The target was the DUF5615 domain-containing protein from Chloroflexota.

Target sequence: MIIVDENLHDQHILEAISAWYPGQVASVVTLRPGTVIKDEAIPALLLQAVQPTFVTIKVTDFWKKAPPHSGYCIIAVALSKERAREVPDLLRRFFRLPAFKTQALRMGKTIRLAPNRIRYYESDRCVQSLPWPG

Starting minibinder sequence: NSSFFSSSFSAYLVKKVKKYYLKMLSKAKSKKRKEQILKDFRAIKKSILEAGYDEAKNELEKIEKELKKIVSQ

Computed backbone of the complex, before any changes:
């Protein structure tokens, strides 16, 4: 299951993810309609889903701030808001990597996903760095 | 009214968090795993309070006390 933040709650983005992702694609806007959900509440909200991957462009609010937790994955995509429509293709390329291919493999990881670099950490908070292949 | 919705949402959130952590503790087979689950709960409690849901503090403290009792067994 992929859950996008409110800044990625866009029909084109959701459809583009759904075109290649075989699982459920949802938005925080639809999890609790009519409610403004503060970023600090997102970790607790994610626990209501099974093995969710949460996708956001709010790097400063989630990278090294949200607690690492085996009940979810957080992907902070390092793109400006104006480039939000590039997120689906960047995610597709990322999900092809063997270490991140399945929702189970992603659990417990907080990931900073950039066009030129991938960084992540787990419960030990030790940052790992990966180049993009190709 | 964002304040009214925040109170209703915080009650919903705390209910789901309680259910999640009781389930996790019921499946844990070692004291070390139970202690890690309690540590993880405290991090989630901190995040909820940092979101400004002060009305949830008393219920979250009650949940923490209940979880501590289970871990101490």
């Amino acid at each position: 299951m992929i859950i996008v933040d409110e800044n990625l709650h866009d029909q084109h983005i959701l459809e583009a993810i759904s075109a290649w992702y075989p699982g459920q694609v949802a938005s925080v806007v639809t999890l609790r309609p009519g409610t403004v959900i503060k970023d600090e509440a997102i970790p607790a909200l994610l626990l209501q889903a099974v093995q969710p991957t949460f996708v956001t462009i709010k790097v400063t609010d989630f990278w090294k701030k949200a607690p690492p937790h085996s009940g979810y994955c957080i992907i902070a995509v390092a793109l400006s808001k104006e480039r939000a429509r590039e997120v689906p293709d960047l995610l597709r390329r990322f999900f092809r990597l063997p270490a991140f291919k399945t929702q189970a493999l992603r659990m417990g990881k907080t990931i900073r996903l950039a066009p030129n670099r991938i960084r992540y950490y787990e419960s030990d908070r030790c940052v790992q760095s990966l180049p993009w292949p190709g | 009214n964002s304040s009214f919705f925040s109170s209703s949402f915080s009650a919903y959130l705390v209910k789901k968090v309680k259910k999640y952590y009781l389930k996790m503790l019921s499946k844990a087979k070692s004291k070390k795993r139970k202690e890690q689950i309690l540590k993880d709960f405290r991090a989630i409690k901190k995040s909820i309070l940092e979101a400004g849901y002060d009305e949830a503090k008393n219920e979250l403290e009650k949940i923490e006390k209940e979880l501590k009792k289970i871990v101490s067994q």

All structures and changes in binding described here came from computation, not from experiment.

## Trial 1: S47A

The swap S47A, in binder helix 2, made predicted binding far weaker than that of the starting design. Serine had only grazed target E40 and P67, yet the alanine variant could not be placed reliably on the target. The lost hydroxyl may have mattered, although such light contacts did not explain so large an effect.

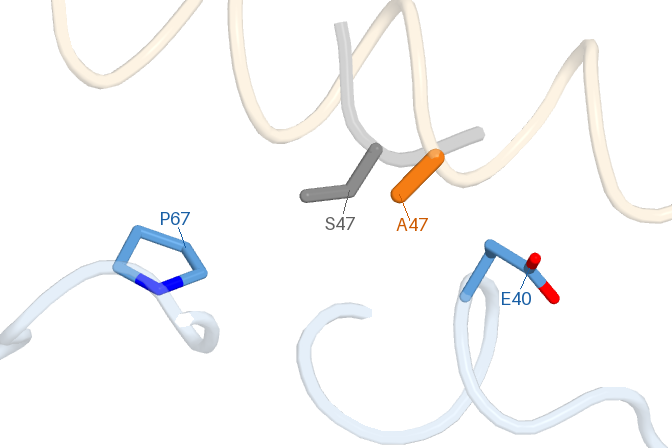
Binder swap S47A, with the old side chain in gray, the new one in orange, and target E40 and P67 in blue. These views use one predicted model apiece and draw its polar contacts as dashes; the description keeps to bonds found in a majority of the models.

## Trial 2: F9M

With F9M in helix 1, the binder was predicted to bind far worse. The phenylalanine had rested against target R32, T35, I37 and L45, whereas the variant had no dependable binding mode. A flexible methionine probably could not replace a broad, rigid ring on this patch.

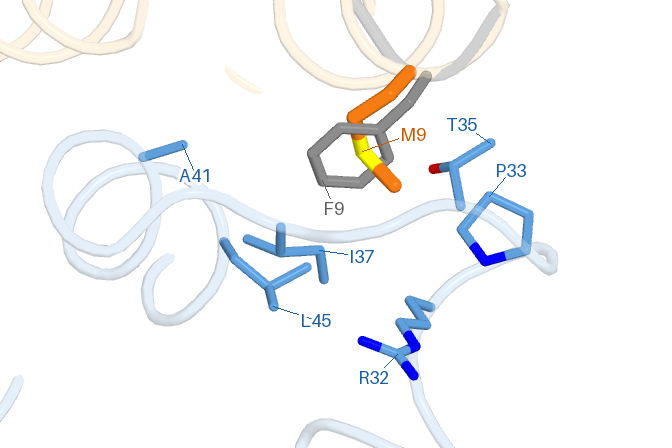
Binder swap F9M among target R32, T35, I37 and L45.

## Trial 3: S47K and I48Y

Together, S47K and I48Y in helix 2 greatly weakened predicted binding. Binder S47 had lain at the edge of target E40 and P67, and I48 against target A44; afterwards, no convincing complex emerged. Either larger side chain might have crowded the interface, but their effects could not be separated.

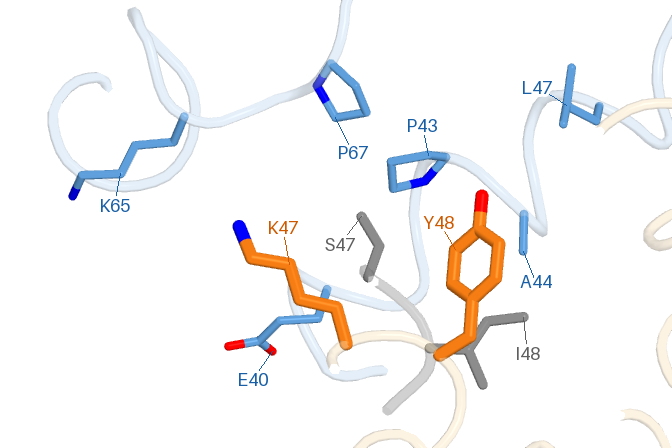
Binder swaps S47K and I48Y near target E40, P43, A44 and P67.

## Trial 4: K16R

K16R, in helix 1, left predicted binding about the same. Arginine settled against target Q48, which lysine had only brushed, but this fuller contact from another positive side chain brought no evident benefit. The starting sequence remained the working design.

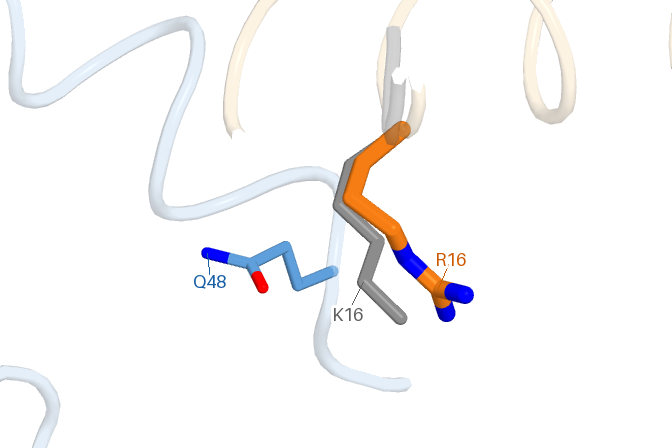
Binder swap K16R beside target Q48.

## Trial 5: K16I

The K16I variant was predicted to bind better and became the working design. In place of lysine's glancing contact with target Q48, isoleucine packed against target L45, L47 and Q48, although binder E50 lost its contact with target E40. Since arginine had made little difference here, the gain likely came from a nonpolar side chain reaching the two leucines.

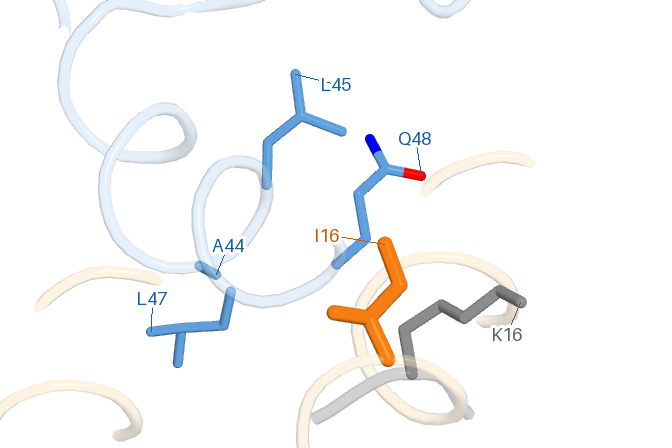
Binder swap K16I with target A44, L45, L47 and Q48.

## Trial 6: S8N and Y20A

Predicted binding was far weaker when S8N and Y20A, both in helix 1, were added to the working design. Binder S8 had hydrogen-bonded to target R32, while asparagine made no lasting contact. Binder Y20 had covered target L47 and H69, while alanine reached only L47. Binder Y21 and M24 gained packing against H69, but I16, D40 and I44 lost contact with target L45, H69 and L47, respectively. The missing hydrogen bond, the missing ring or both could have been responsible.

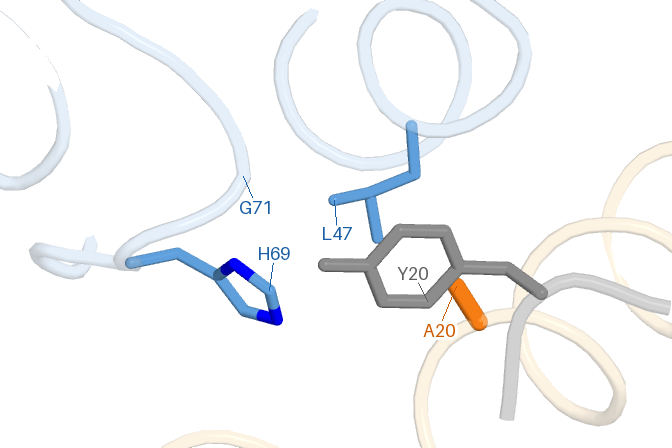
Binder swap Y20A near target L47, H69 and G71.

## Trial 7: L13M

L13M, in helix 1, gave a variant predicted to bind far worse. Leucine had sat on target A44 and L45, whereas methionine met target A41 instead. Both side chains are nonpolar and similar in size, which suggested that leucine's branched shape mattered on this target helix.

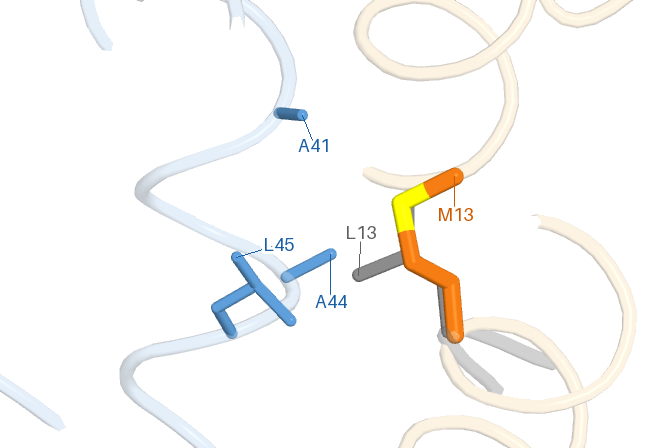
Binder swap L13M beside target A41, A44 and L45.

## Trial 8: Y12H

Predicted binding was essentially unchanged by Y12H in helix 1, and the swap was not kept. Histidine preserved the packing against target R32 but not tyrosine's hydrogen bond to target Q48. Binder Y21 also lost contact with target L47, and binder D40 with target H69. A smaller ring thus appeared sufficient, and the hydrogen bond dispensable.

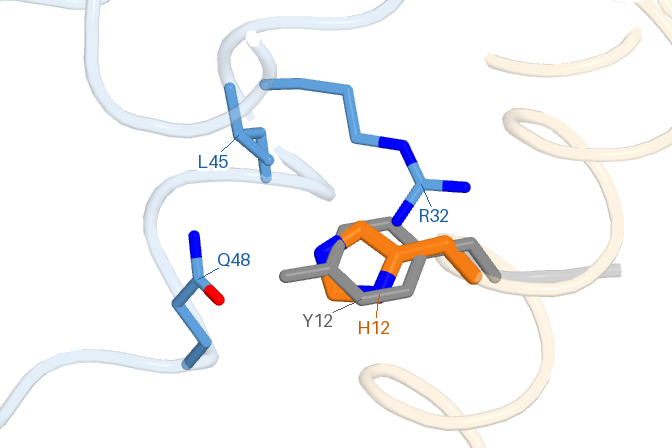
Binder swap Y12H with target R32, L45 and Q48.

## Trial 9: I16V and I44K

Combining I16V in helix 1 with I44K in helix 2 made predicted binding far weaker. Binder I16 had contacted target L45, L47 and Q48, and I44 had nestled among target P43, A44, L47 and H69. The variant's position on the target was uncertain. Burying a lysine charge in a largely nonpolar site was a plausible cause, but the shorter valine may also have contributed.

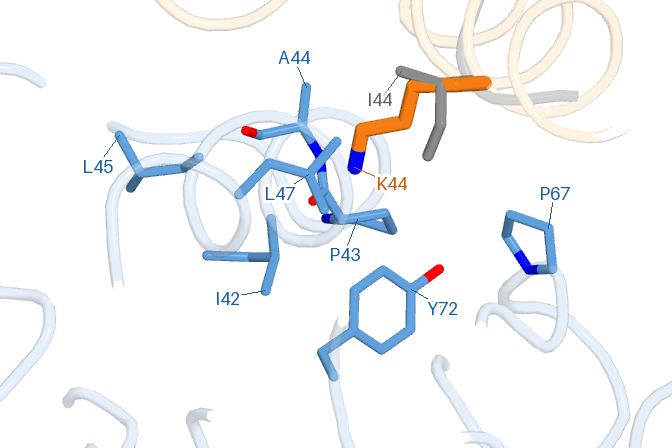
Binder swap I44K, overlaid on the earlier design's pose, near target P43, A44, L47, P67 and Y72.

## Trial 10: D40R

The binder carrying D40R in helix 2 was predicted to bind far worse. Aspartate had lain against target H69, and with arginine no reliable complex was obtained. The reversed charge, the added bulk or both may have suited this target loop poorly.

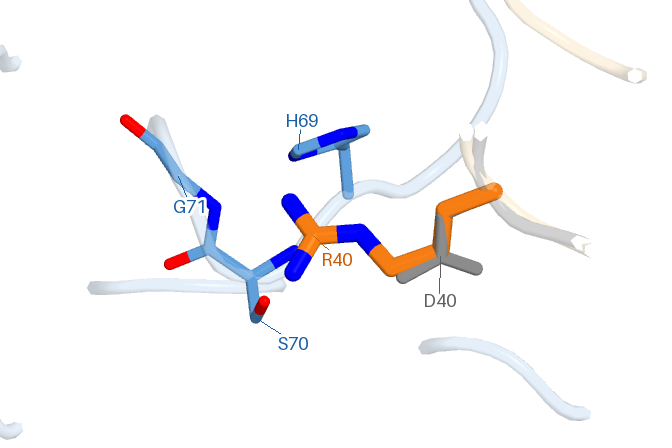
Binder swap D40R, overlaid on the earlier design's pose, beside target H69, S70 and G71.

## Trial 11: Y20G

Y20G, in helix 1, sharply weakened predicted binding. The ring's packing against target L47 and H69 gave way to a hydrogen bond from the glycine backbone to H69. Binder Y21 exchanged its hydrogen bond to H69 for packing, M24 also reached H69, and binder D40 formed a salt bridge with target R125. Meanwhile, binder Y12 and I16 lost contact with target R32 and L45, respectively. The new contacts apparently could not make up for the ring, and glycine may also have loosened the helix.

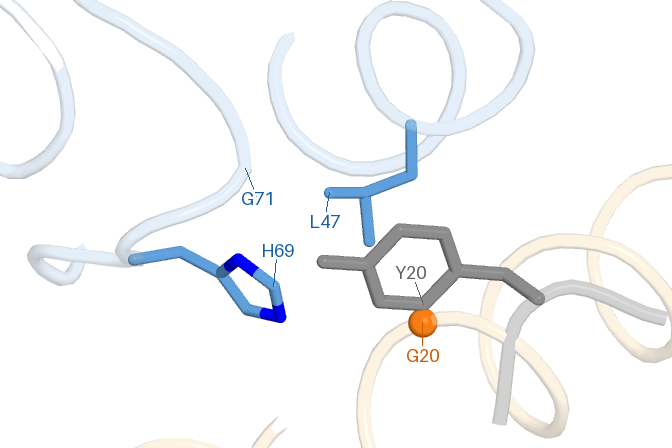
Binder swap Y20G near target L47, H69 and G71.

## Trial 12: I44Y

With I44Y in helix 2, predicted binding was far weaker. Tyrosine retained isoleucine's partners, target P43, A44, L47 and H69, added P67 and Y72, and hydrogen-bonded to the backbone of P43 and A44. In helix 1, binder Y20 gained target G71, but F9 lost target T35 and L45, and V17 lost target A44. The larger ring may have shifted the binder, enriching one site at the expense of the overall fit.

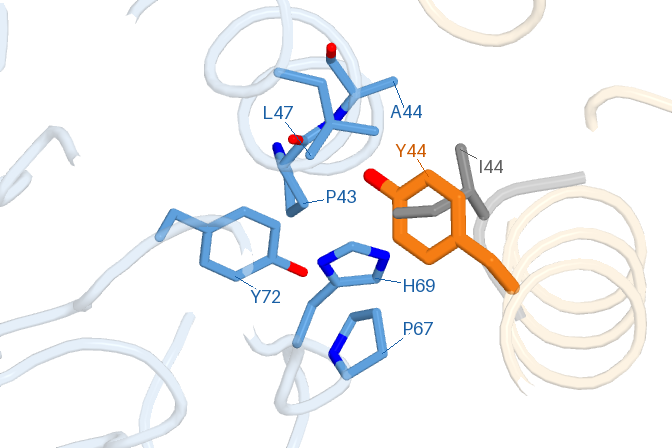
Binder swap I44Y among target P43, A44, L47, P67, H69 and Y72.

## Trial 13: D40E and K46E

The variant with D40E and K46E, both in helix 2, was predicted to bind far better and became the working design, with I16 retained. Binder E40 kept aspartate's contact with target H69 and added hydrogen bonds to the backbone and side chain of target S70. Binder A43 gained contact with target P67, while V17 lost target A44. Binder position 46 had no persistent contact before or after. Glutamate's extra methylene plausibly brought S70 within reach, but K46E could have acted through overall charge or helix stability, and neither swap was tested alone.

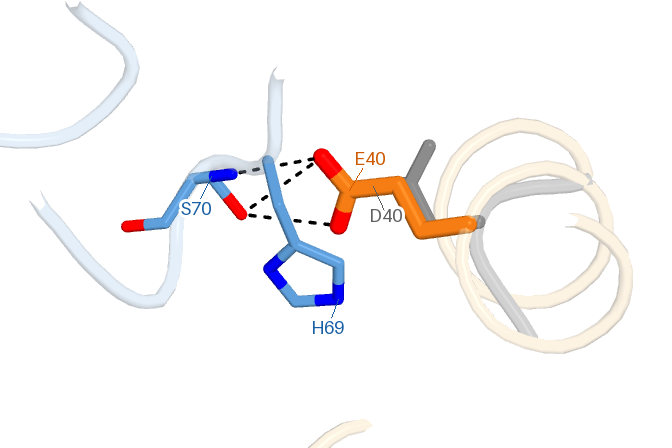
Binder swap D40E beside target H69 and S70.

## Trial 14: I63V

I63V, in helix 3, weakened predicted binding and was not carried forward. Neither side chain engaged the target steadily, and binder V17 regained its contact with target A44. The contacts did not explain the result; altered packing within the binder was one possibility.

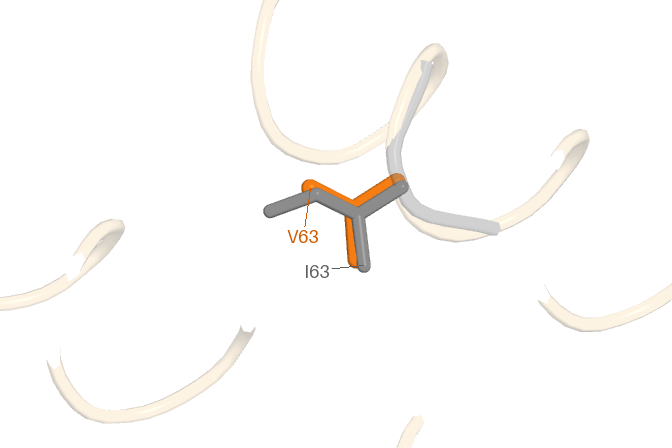
Binder swap I63V, with no target residue near enough to be drawn.

## Trial 15: Q36F

The Q36F variant was predicted to bind about as well as the working design, which stayed as it was. Glutamine at this helix 2 position had made no consistent contact, and phenylalanine only skimmed target S70. The ring was probably too peripheral to bury much surface.

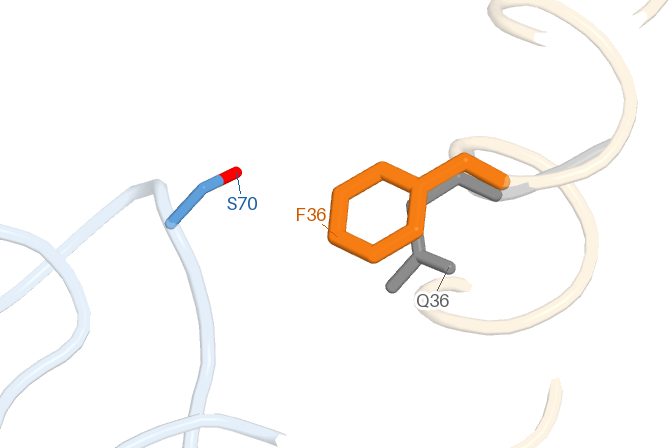
Binder swap Q36F near target S70.

## Trial 16: E50A

E50A, in helix 2, made no appreciable difference to predicted binding and was not kept. Glutamate and alanine both lay against target E40, suggesting that this contact needed neither the length nor the charge of the binder's glutamate.

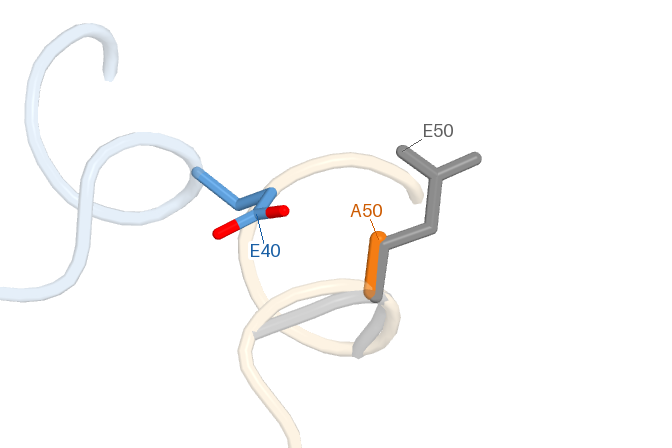
Binder swap E50A beside target E40.

## The resulting design

The best design carried K16I, D40E and K46E. It was predicted to bind far better than the starting design, and its interface was modelled with confidence.

Final sequence: NSSFFSSSFSAYLVKIVKKYYLKMLSKAKSKKRKEQILKEFRAIKESILEAGYDEAKNELEKIEKELKKIVSQ

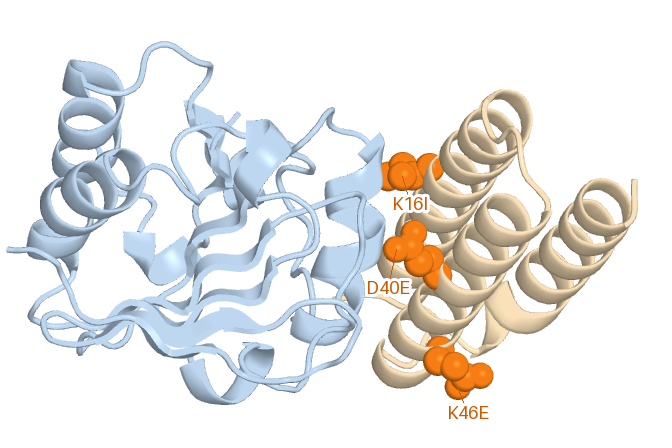
The whole final complex, with the target in pale blue, the binder in pale orange, and the side chains changed by K16I, D40E and K46E as orange spheres.

## What the target favored

The predictions favored closely fitting nonpolar side chains over the target helix bearing P43, A44, L45 and L47 and its neighboring loops. On binder helix 1, this meant an aromatic F9 against target R32, T35, I37 and L45, branched L13 and I16 on the target helix, and a Y20 ring spanning target L47 and H69. On helix 2, they favored the compact, nonpolar I44, along with S47, which in the final model hydrogen-bonded to the backbone of target E40. Beside target H69 and S70, they favored a hydrogen-bonding glutamate at binder position 40, tested only together with E46.

Binder positions 12, 36 and 50 tolerated the swaps tried. The predictions argued against methionine at 9 or 13, glycine at 20, arginine at 40, tyrosine at 44, alanine at 47 and, less strongly, valine at 63. Asparagine at 8, valine at 16, alanine at 20, lysine at 44 or 47 and tyrosine at 48 were disfavored only as members of pairs. Extra contacts at a single position did not ensure stronger predicted binding, particularly when existing packing was lost elsewhere.